# Reading an antibody interface with a winged helix-turn-helix protein

The target is a winged helix-turn-helix DNA-binding protein from Halobacteria, or possibly one domain of it. The site is a largely polar surface of helices and neighbouring loops, and the binder is an antibody Fv.

Target sequence: MSIRNQQSMGFDRKEIDDKILDVLTEGRNVPSNIADELDVTRQYVQQRLQLLEAADYVQNIGRGVYELIEDPREEETHNEE

Starting Fv: VH: QVQLQESGPGLVKPSETLSLTCTVSGFSVNRYGNHWVRQAPGKGLEWLGVIYEGDVTYYNTPFTSRLTISVDTSKNQFSLKLSSVTAADTAVYYCARDDHSAFDHWGQGTLVTVSS VL: EIVLTQSPDFQSVTPKEKVTITCRASQSVSKHLHWYQQKPDQSPKLLIKMASTLESGIPSRFSGSGSGTDFTLTINSLEAEDAATYYCQQTDSDNLTFGQGTKLEIK

Backbone model:
Amino acid sequence: MSIRNQQSMGFDRKEIDDKILDVLTEGRNVPSNIADELDVTRQYVQQRLQLLEAADYVQNIGRGVYELIEDPREEETHNEE
Amino acid sequence: QVQLQESGPGLVKPSETLSLTCTVSGFSVNRYGNHWVRQAPGKGLEWLGVIYEGDVTYYNTPFTSRLTISVDTSKNQFSLKLSSVTAADTAVYYCARDDHSAFDHWGQGTLVTVSS
Amino acid sequence: EIVLTQSPDFQSVTPKEKVTITCRASQSVSKHLHWYQQKPDQSPKLLIKMASTLESGIPSRFSGSGSGTDFTLTINSLEAEDAATYYCQQTDSDNLTFGQGTKLEIK
């Protein structure tokens, strides 16, 4: 099993993750702005971003700035077709 | 029906490790932030730390070398270990859940006394 | 560390009067500030989250306002049951902090 497939199968995406992904679809962002926009704590956003990064959906490109690499919702839509 | 309940020894000797467990019901321990807060007698609230899903932890700065928070999802529990305790660690210890913004549910608290 | 300073430390209050408690943060915490009530020998209870959102089941005489560094908890018509210690808390950083507390007593 490839590393990508293993990570995708093991990731338990929460509703908040979809909101974080929506923000990052609009461009690079930082945890504090995401937390303000979504009305959640910075700790929670950072925790979810760490899990999303471990699954290769986002990455920290330096100084705490995150960007979208691959949207898992596009994978789910494609697979259901 | 959301409940949190602290348990553990109420008396700990100086230099030993304080160990507490929070048993939660009405929610899954890995779906919320799981916090420890303490309150020394007659004093205010002091945040100790949190554990989130994926074993992601944040600790209050003075405690980073002595504090370990862990989770056991199979028992729906999370735990606190505070090493090298002194009389200054005597407090009521609370577990609390965050709803991703604030602490919406708290345990009833357990007094831990550090004494010879 | 973000320090939260509450005022006053203590207040003796007549029932039915308006009570105002302030919380000042040492740096901006945006709207990530919450208020708790703690009665003697009880656990803290969430009153207001995100500066101004009243928690479900909390009487409407409680309200919160502010953003940035200056926050206020208001009890519009004090009831005897409101005798308690009140704490503000910020969650804008990785190191969460509480204010030192404000104790309200009934005259």

Binder residues are marked HC (heavy chain) or LC (light chain) and numbered sequentially along each chain, without an antibody numbering scheme. Nothing here has been measured: all structures and outcomes are computed predictions. Each variant is built on, and compared with, the current lead, initially the starting Fv.

## 1. HC His100Tyr

True or false: HC His100Tyr binds less tightly than the current lead? True, predicted binding is far weaker.

In CDR-H3, the histidine rests against target Val40 and Tyr44, while its backbone hydrogen-bonds to that of target Thr41. With tyrosine, no reliable binding arrangement emerges, so contacts cannot explain the loss.

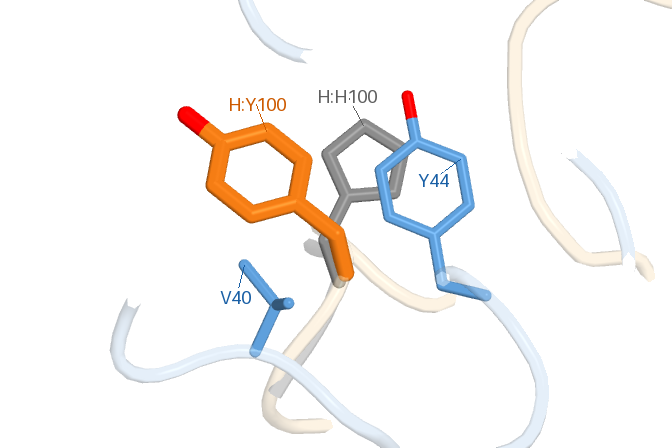
HC His100Tyr, with the old side chain in gray, the new one in orange, and target Val40 and Tyr44 in blue. Throughout, dashed lines are the polar contacts of just the one model drawn; the text goes by what most predictions agree on, which may be fewer bonds.

## 2. HC Glu53His

In which direction does HC Glu53His move binding? Sharply downward, in the prediction.

This CDR-H2 glutamate forms salt bridges with target Lys14 and Arg48, makes a backbone hydrogen bond with target Gln47 and touches target Leu51. The variant cannot be placed with confidence, but removing a negative charge beside basic residues is a plausible cause.

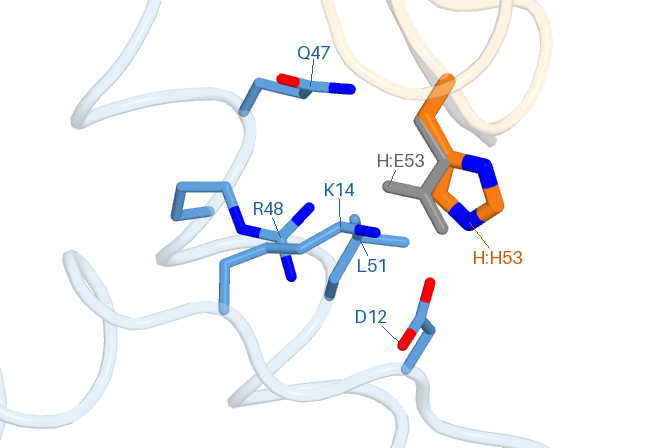
HC Glu53His with target Asp12, Lys14, Gln47, Arg48 and Leu51.

## 3. LC Asp94Leu

How would LC Asp94Leu change the interaction? It is predicted to weaken it greatly.

The CDR-L3 aspartate makes a backbone hydrogen bond with target Gln43. The variant's position on the target is uncertain, though a hydrophobic leucine may be a poor match for the polar surface around target Arg42.

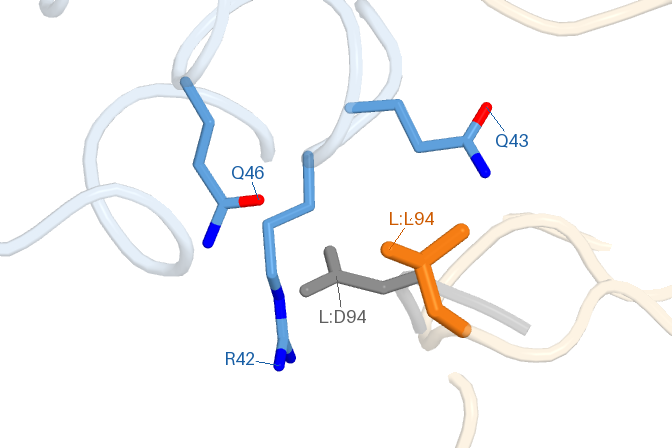
LC Asp94Leu laid onto the earlier design's pose, with target Arg42, Gln43 and Gln46.

## 4. LC Ser30Tyr

Is it true that LC Ser30Tyr binds less tightly than the current lead? Yes, by a wide computed margin.

The small CDR-L1 serine hydrogen-bonds to target Asp36. Tyrosine also has a hydroxyl, but holds it much farther out, perhaps too far for that bond. There is no dependable model of the complex to check this.

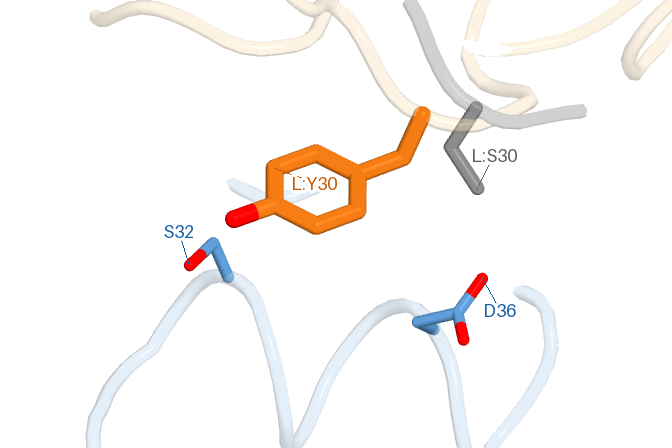
LC Ser30Tyr with target Ser32 and Asp36.

## 5. HC Tyr58Phe

Which way does binding shift with HC Tyr58Phe? Upward: predicted binding improves, and this variant becomes the current lead.

The CDR-H2 tyrosine lies against target Gln43 and hydrogen-bonds to target Gln46. Phenylalanine gives up the bond and packs against both glutamines. The ring seems to be the useful part, and the hydroxyl may not repay the cost of shedding water.

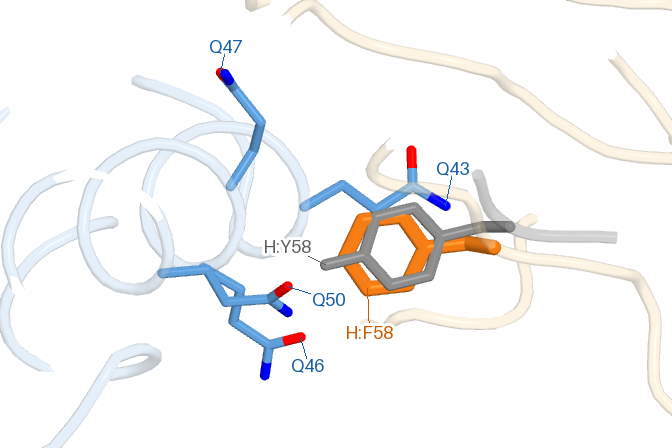
HC Tyr58Phe with target Gln43, Gln46, Gln47 and Gln50.

## 6. HC Val56Ile

What would HC Val56Ile do to the interaction? It is expected to strengthen it, and the substitution is carried forward.

Valine in CDR-H2 contacts target Gln47 and Gln50. Isoleucine keeps these neighbours and also reaches target Leu51. Its extra carbon probably buries more hydrophobic surface while preserving the branch next to the backbone.

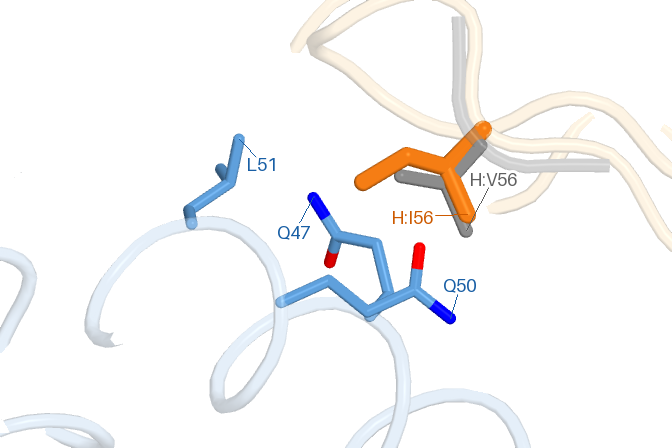
HC Val56Ile with target Gln47, Gln50 and Leu51.

## 7. LC Met50Asn

True or false: LC Met50Asn holds the target less tightly than the current lead? True, as modelled.

The CDR-L2 methionine leans on target Asp39, which the shorter asparagine only grazes. Even beside a charged residue, reach appears to matter more here than polarity.

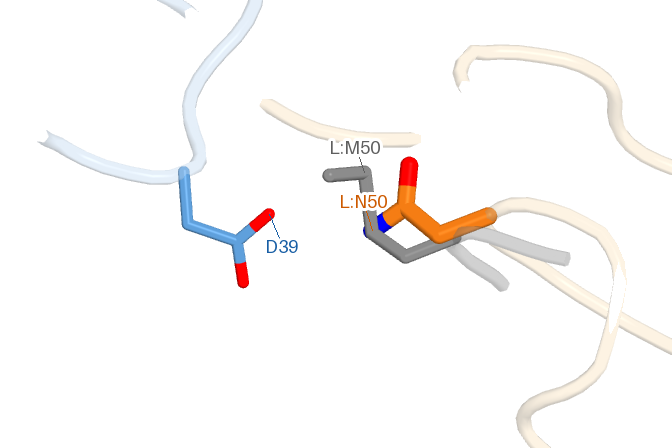
LC Met50Asn beside target Asp39.

## 8. LC Asp94Trp

Does LC Asp94Trp send binding up or down? Far down, by prediction.

In the current lead, the aspartate forms a salt bridge with target Arg42 besides its backbone hydrogen bond with target Gln43. Tryptophan, like leucine, leaves the binding mode unresolved. Both add bulk and remove charge, suggesting that a small acid suits this spot.

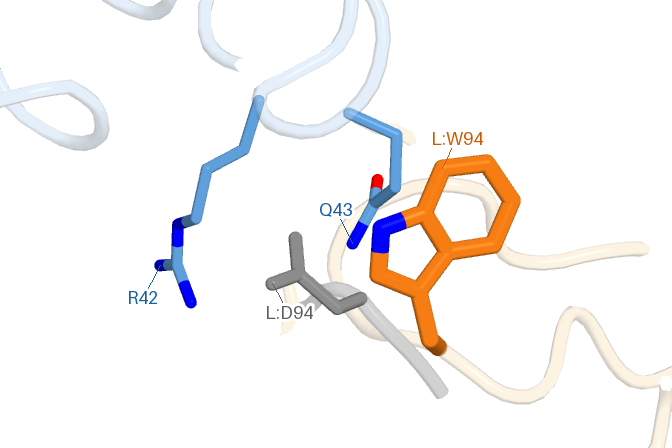
LC Asp94Trp with target Arg42 and Gln43.

## 9. HC Glu53Asp

How would HC Glu53Asp affect the interaction? The modelled interaction becomes much weaker.

Aspartate retains the backbone hydrogen bond with target Gln47 but loses the salt bridge to target Arg48. It also escapes the nearby like charge of target Asp12, apparently too small a compensation. The charge probably needs glutamate's length to reach its partner.

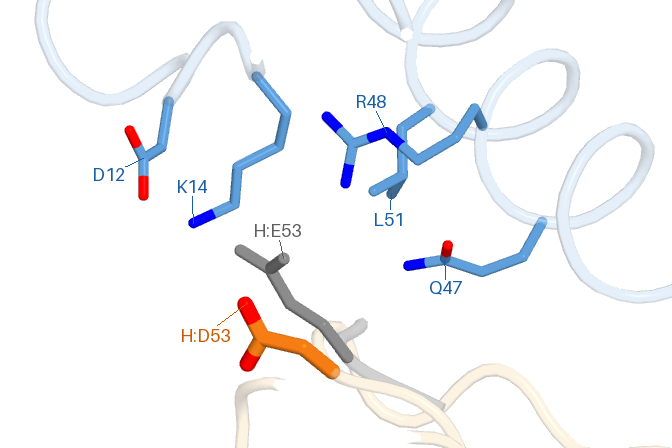
HC Glu53Asp with target Asp12, Lys14, Gln47, Arg48 and Leu51.

## 10. HC Phe58Tyr

Does HC Phe58Tyr bind less tightly than the current lead? Yes, predicted binding falls steeply.

Now alongside HC Ile56, the restored tyrosine still contacts target Gln43 but trades packing against target Gln46 for a hydrogen bond to target Gln50. Elsewhere, target Arg42 switches its salt bridge from LC Asp94 to LC Asp92, with which it also gains a backbone hydrogen bond, and HC Arg31 meets target Lys14. The hydroxyl may shift how the whole Fv sits.

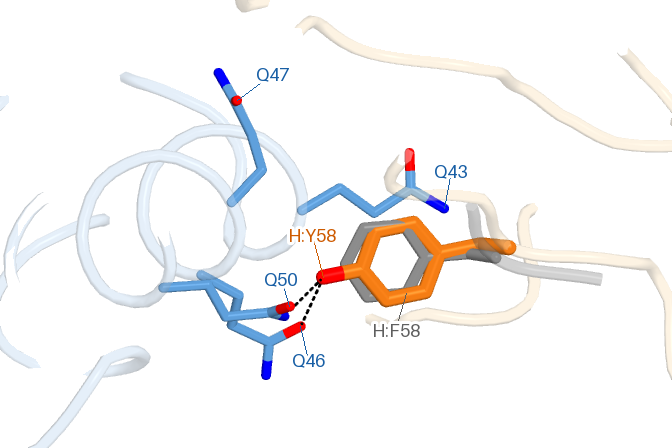
HC Phe58Tyr with target Gln43, Gln46, Gln47 and Gln50.

## 11. HC His100Leu

In which direction does binding go with HC His100Leu? Downward, with a large computed loss.

Leucine preserves histidine's packing against target Val40 and Tyr44 and its backbone bond to target Thr41. However, target Asp36 loses its hydrogen bond with LC His32, along with its unfavorable closeness to LC Asp92. That lost bond may contribute, but the local contacts offer no explanation.

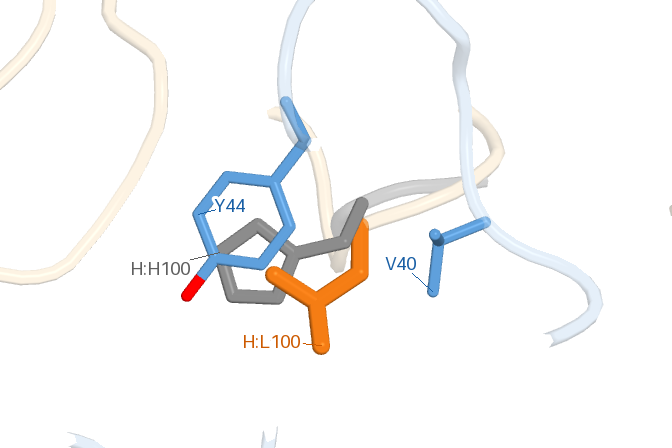
HC His100Leu with target Val40 and Tyr44.

## 12. LC Thr91Leu

How would LC Thr91Leu alter the interaction? It is predicted to weaken it severely.

Both residues at this CDR-L3 position sit against target Thr41, so the contacts do not account for the difference. The space may suit threonine's compact, polar side chain better.

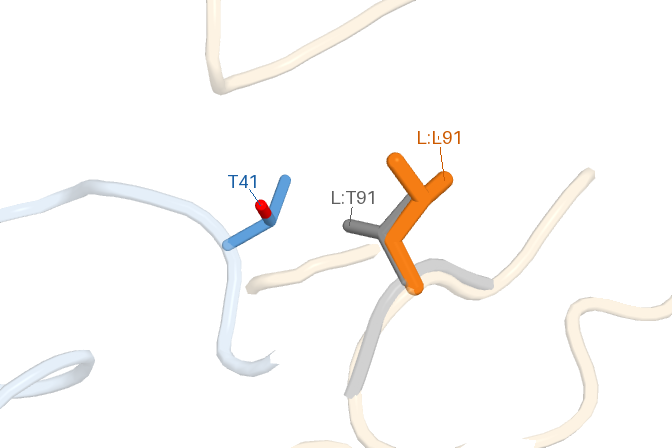
LC Thr91Leu beside target Thr41.

## 13. LC Lys31Ile

True or false: LC Lys31Ile binds more loosely than the current lead? True, computed binding declines.

The CDR-L1 lysine forms a salt bridge with target Asp39, whereas isoleucine is uncharged and hardly reaches it. Losing the charge pair is the likely cost.

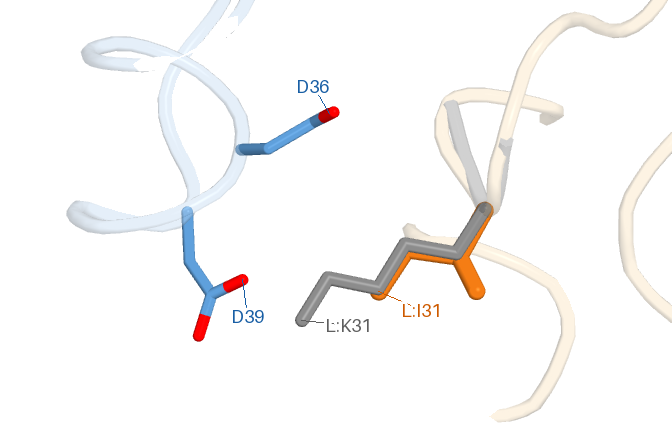
LC Lys31Ile with target Asp36 and Asp39.

## 14. HC His100Asp

Which way does HC His100Asp move binding? Steeply downward, as modelled.

Aspartate keeps the contacts with target Val40, Thr41 and Tyr44. Farther away, HC Glu53 loses its backbone bond with target Gln47, and LC Asp94 its salt bridge with target Arg42. New contacts from HC Arg31, LC His32 and LC Asp92 apparently do not compensate. Burying a charge against nonpolar side chains may also be costly.

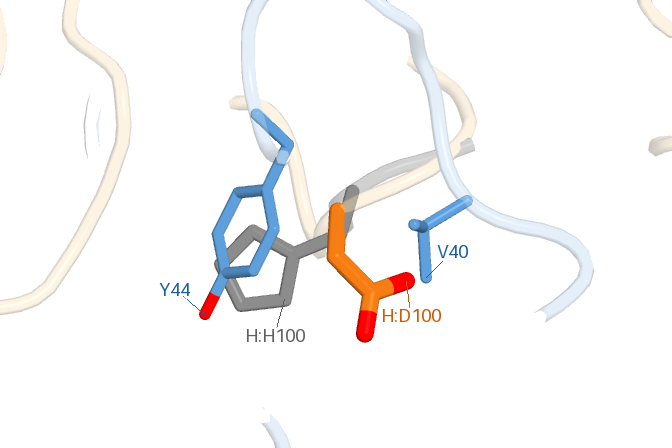
HC His100Asp with target Val40 and Tyr44.

## 15. HC Ser101Thr

What would HC Ser101Thr do to the interaction? It is predicted to strengthen it, making this variant the current lead.

The CDR-H3 serine only brushes target Thr41, while threonine lightly touches target Asp39, Val40 and Thr41. Such faint contacts explain little, though the added methyl group might fill a gap or steady the loop.

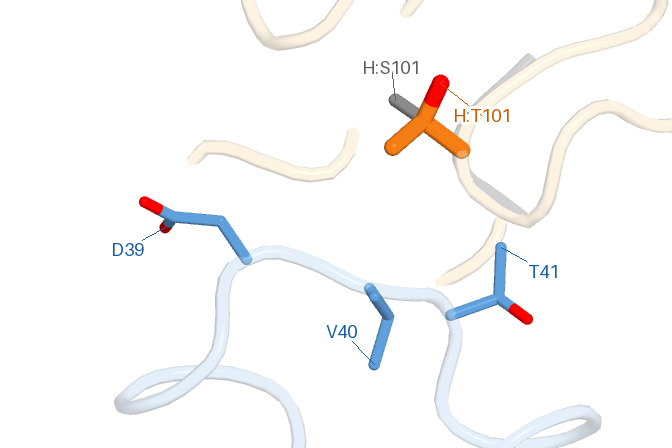
HC Ser101Thr with target Asp39, Val40 and Thr41.

## 16. HC Ile56Leu

Is it true that HC Ile56Leu binds less tightly than the current lead? Yes, far less tightly in the prediction.

Leucine stays against target Gln47 and Gln50 but misses target Leu51. HC Tyr52 also loses a hydrogen bond to target Gln43, and HC Glu53 is no longer close to target Asp12. Valine missed the same leucine, suggesting that isoleucine's length and branching both matter.

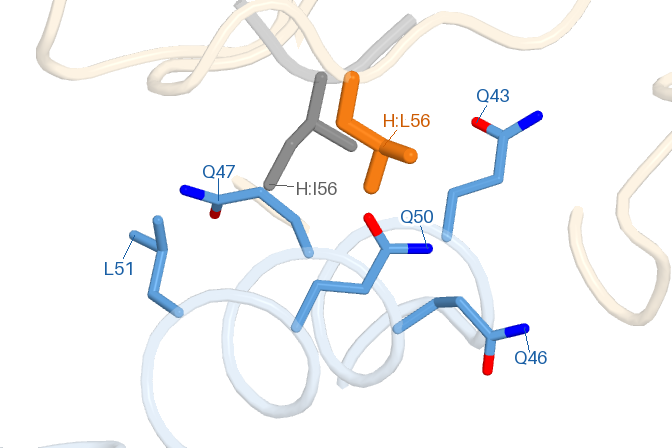
HC Ile56Leu with target Gln43, Gln46, Gln47, Gln50 and Leu51.

## 17. HC Val50His

Does binding rise or fall with HC Val50His? It is expected to fall sharply.

This CDR-H2 valine scarcely contacts target Gln43, yet histidine yields no trustworthy complex. A larger, polar ring might disturb neighbouring binder side chains, but the contacts cannot settle this.

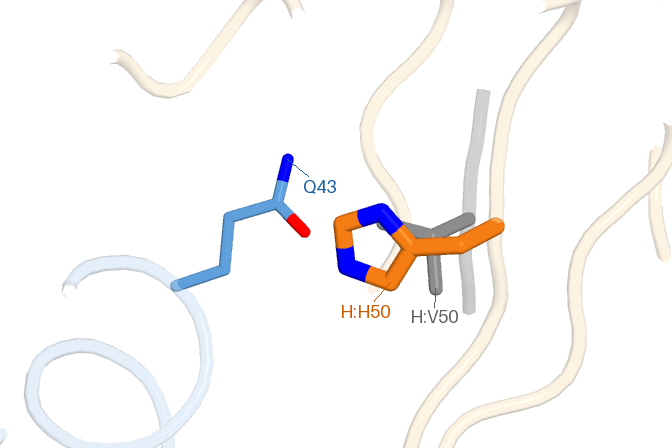
HC Val50His beside target Gln43.

## 18. HC His100Tyr

How would HC His100Tyr change the interaction when made on the current lead? It would weaken it, according to the prediction.

Here histidine packs against target Tyr44 and shares a backbone bond with target Thr41. Tyrosine keeps these and adds target Val40, leaving the decline unexplained. The penalty is milder than in the starting Fv, so it seems to depend on the surrounding sequence.

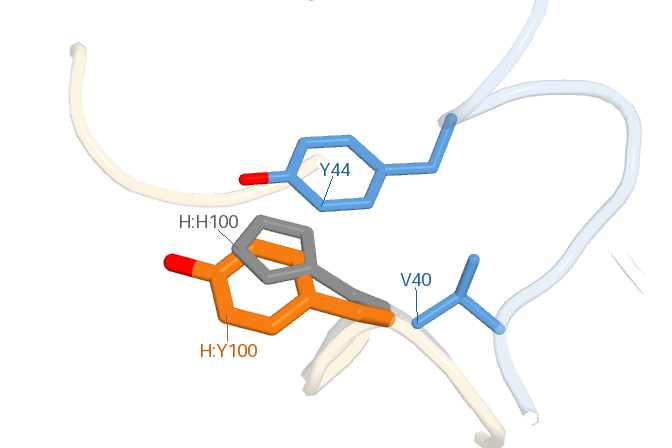
HC His100Tyr with target Val40 and Tyr44.

## The resulting design

The best design combines HC Tyr58Phe, HC Val56Ile and HC Ser101Thr, and its predicted binding is far better than that of the starting Fv.

Final Fv: VH: QVQLQESGPGLVKPSETLSLTCTVSGFSVNRYGNHWVRQAPGKGLEWLGVIYEGDITFYNTPFTSRLTISVDTSKNQFSLKLSSVTAADTAVYYCARDDHTAFDHWGQGTLVTVSS VL: EIVLTQSPDFQSVTPKEKVTITCRASQSVSKHLHWYQQKPDQSPKLLIKMASTLESGIPSRFSGSGSGTDFTLTINSLEAEDAATYYCQQTDSDNLTFGQGTKLEIK

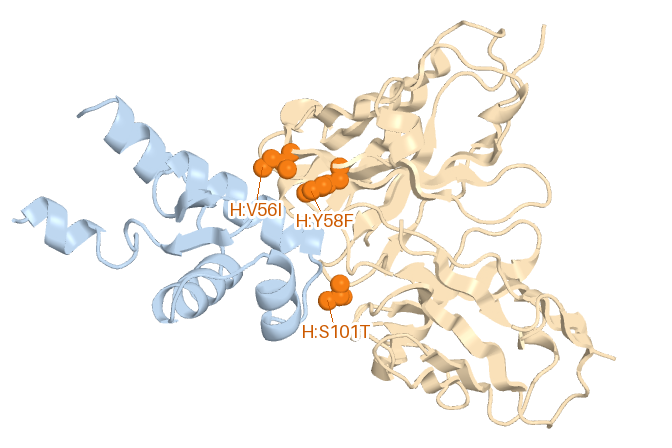
The whole final complex, with the target in pale blue, the binder in pale orange and side chains that differ from the start as orange spheres.

## What this target wants from a binder

Along the target helix spanning Gln43 to Leu51, the predictions favor close packing by CDR-H2: phenylalanine at HC 58 and isoleucine at HC 56, alongside the unvaried HC Tyr52. Around target Thr41 and Tyr44, they favor histidine at HC 100 and compact threonines at HC 101 and LC 91.

They also favor well-placed acids, with HC Glu53 reaching target Lys14 and Arg48, and LC Asp94 pairing with target Arg42. Target Asp36 takes hydrogen bonds from LC Ser30 and LC His32. Near target Asp39, the long LC Met50 and positive LC Lys31 are preferred, although the lysine's salt bridge is absent from the final model.

The predictions argue against removing those acids, shortening HC Glu53, replacing HC His100, returning a hydroxyl to HC 58, or putting bulky residues at LC 30, LC 91 or HC 50. Even a conservative swap, such as leucine for HC Ile56, can carry a large predicted cost.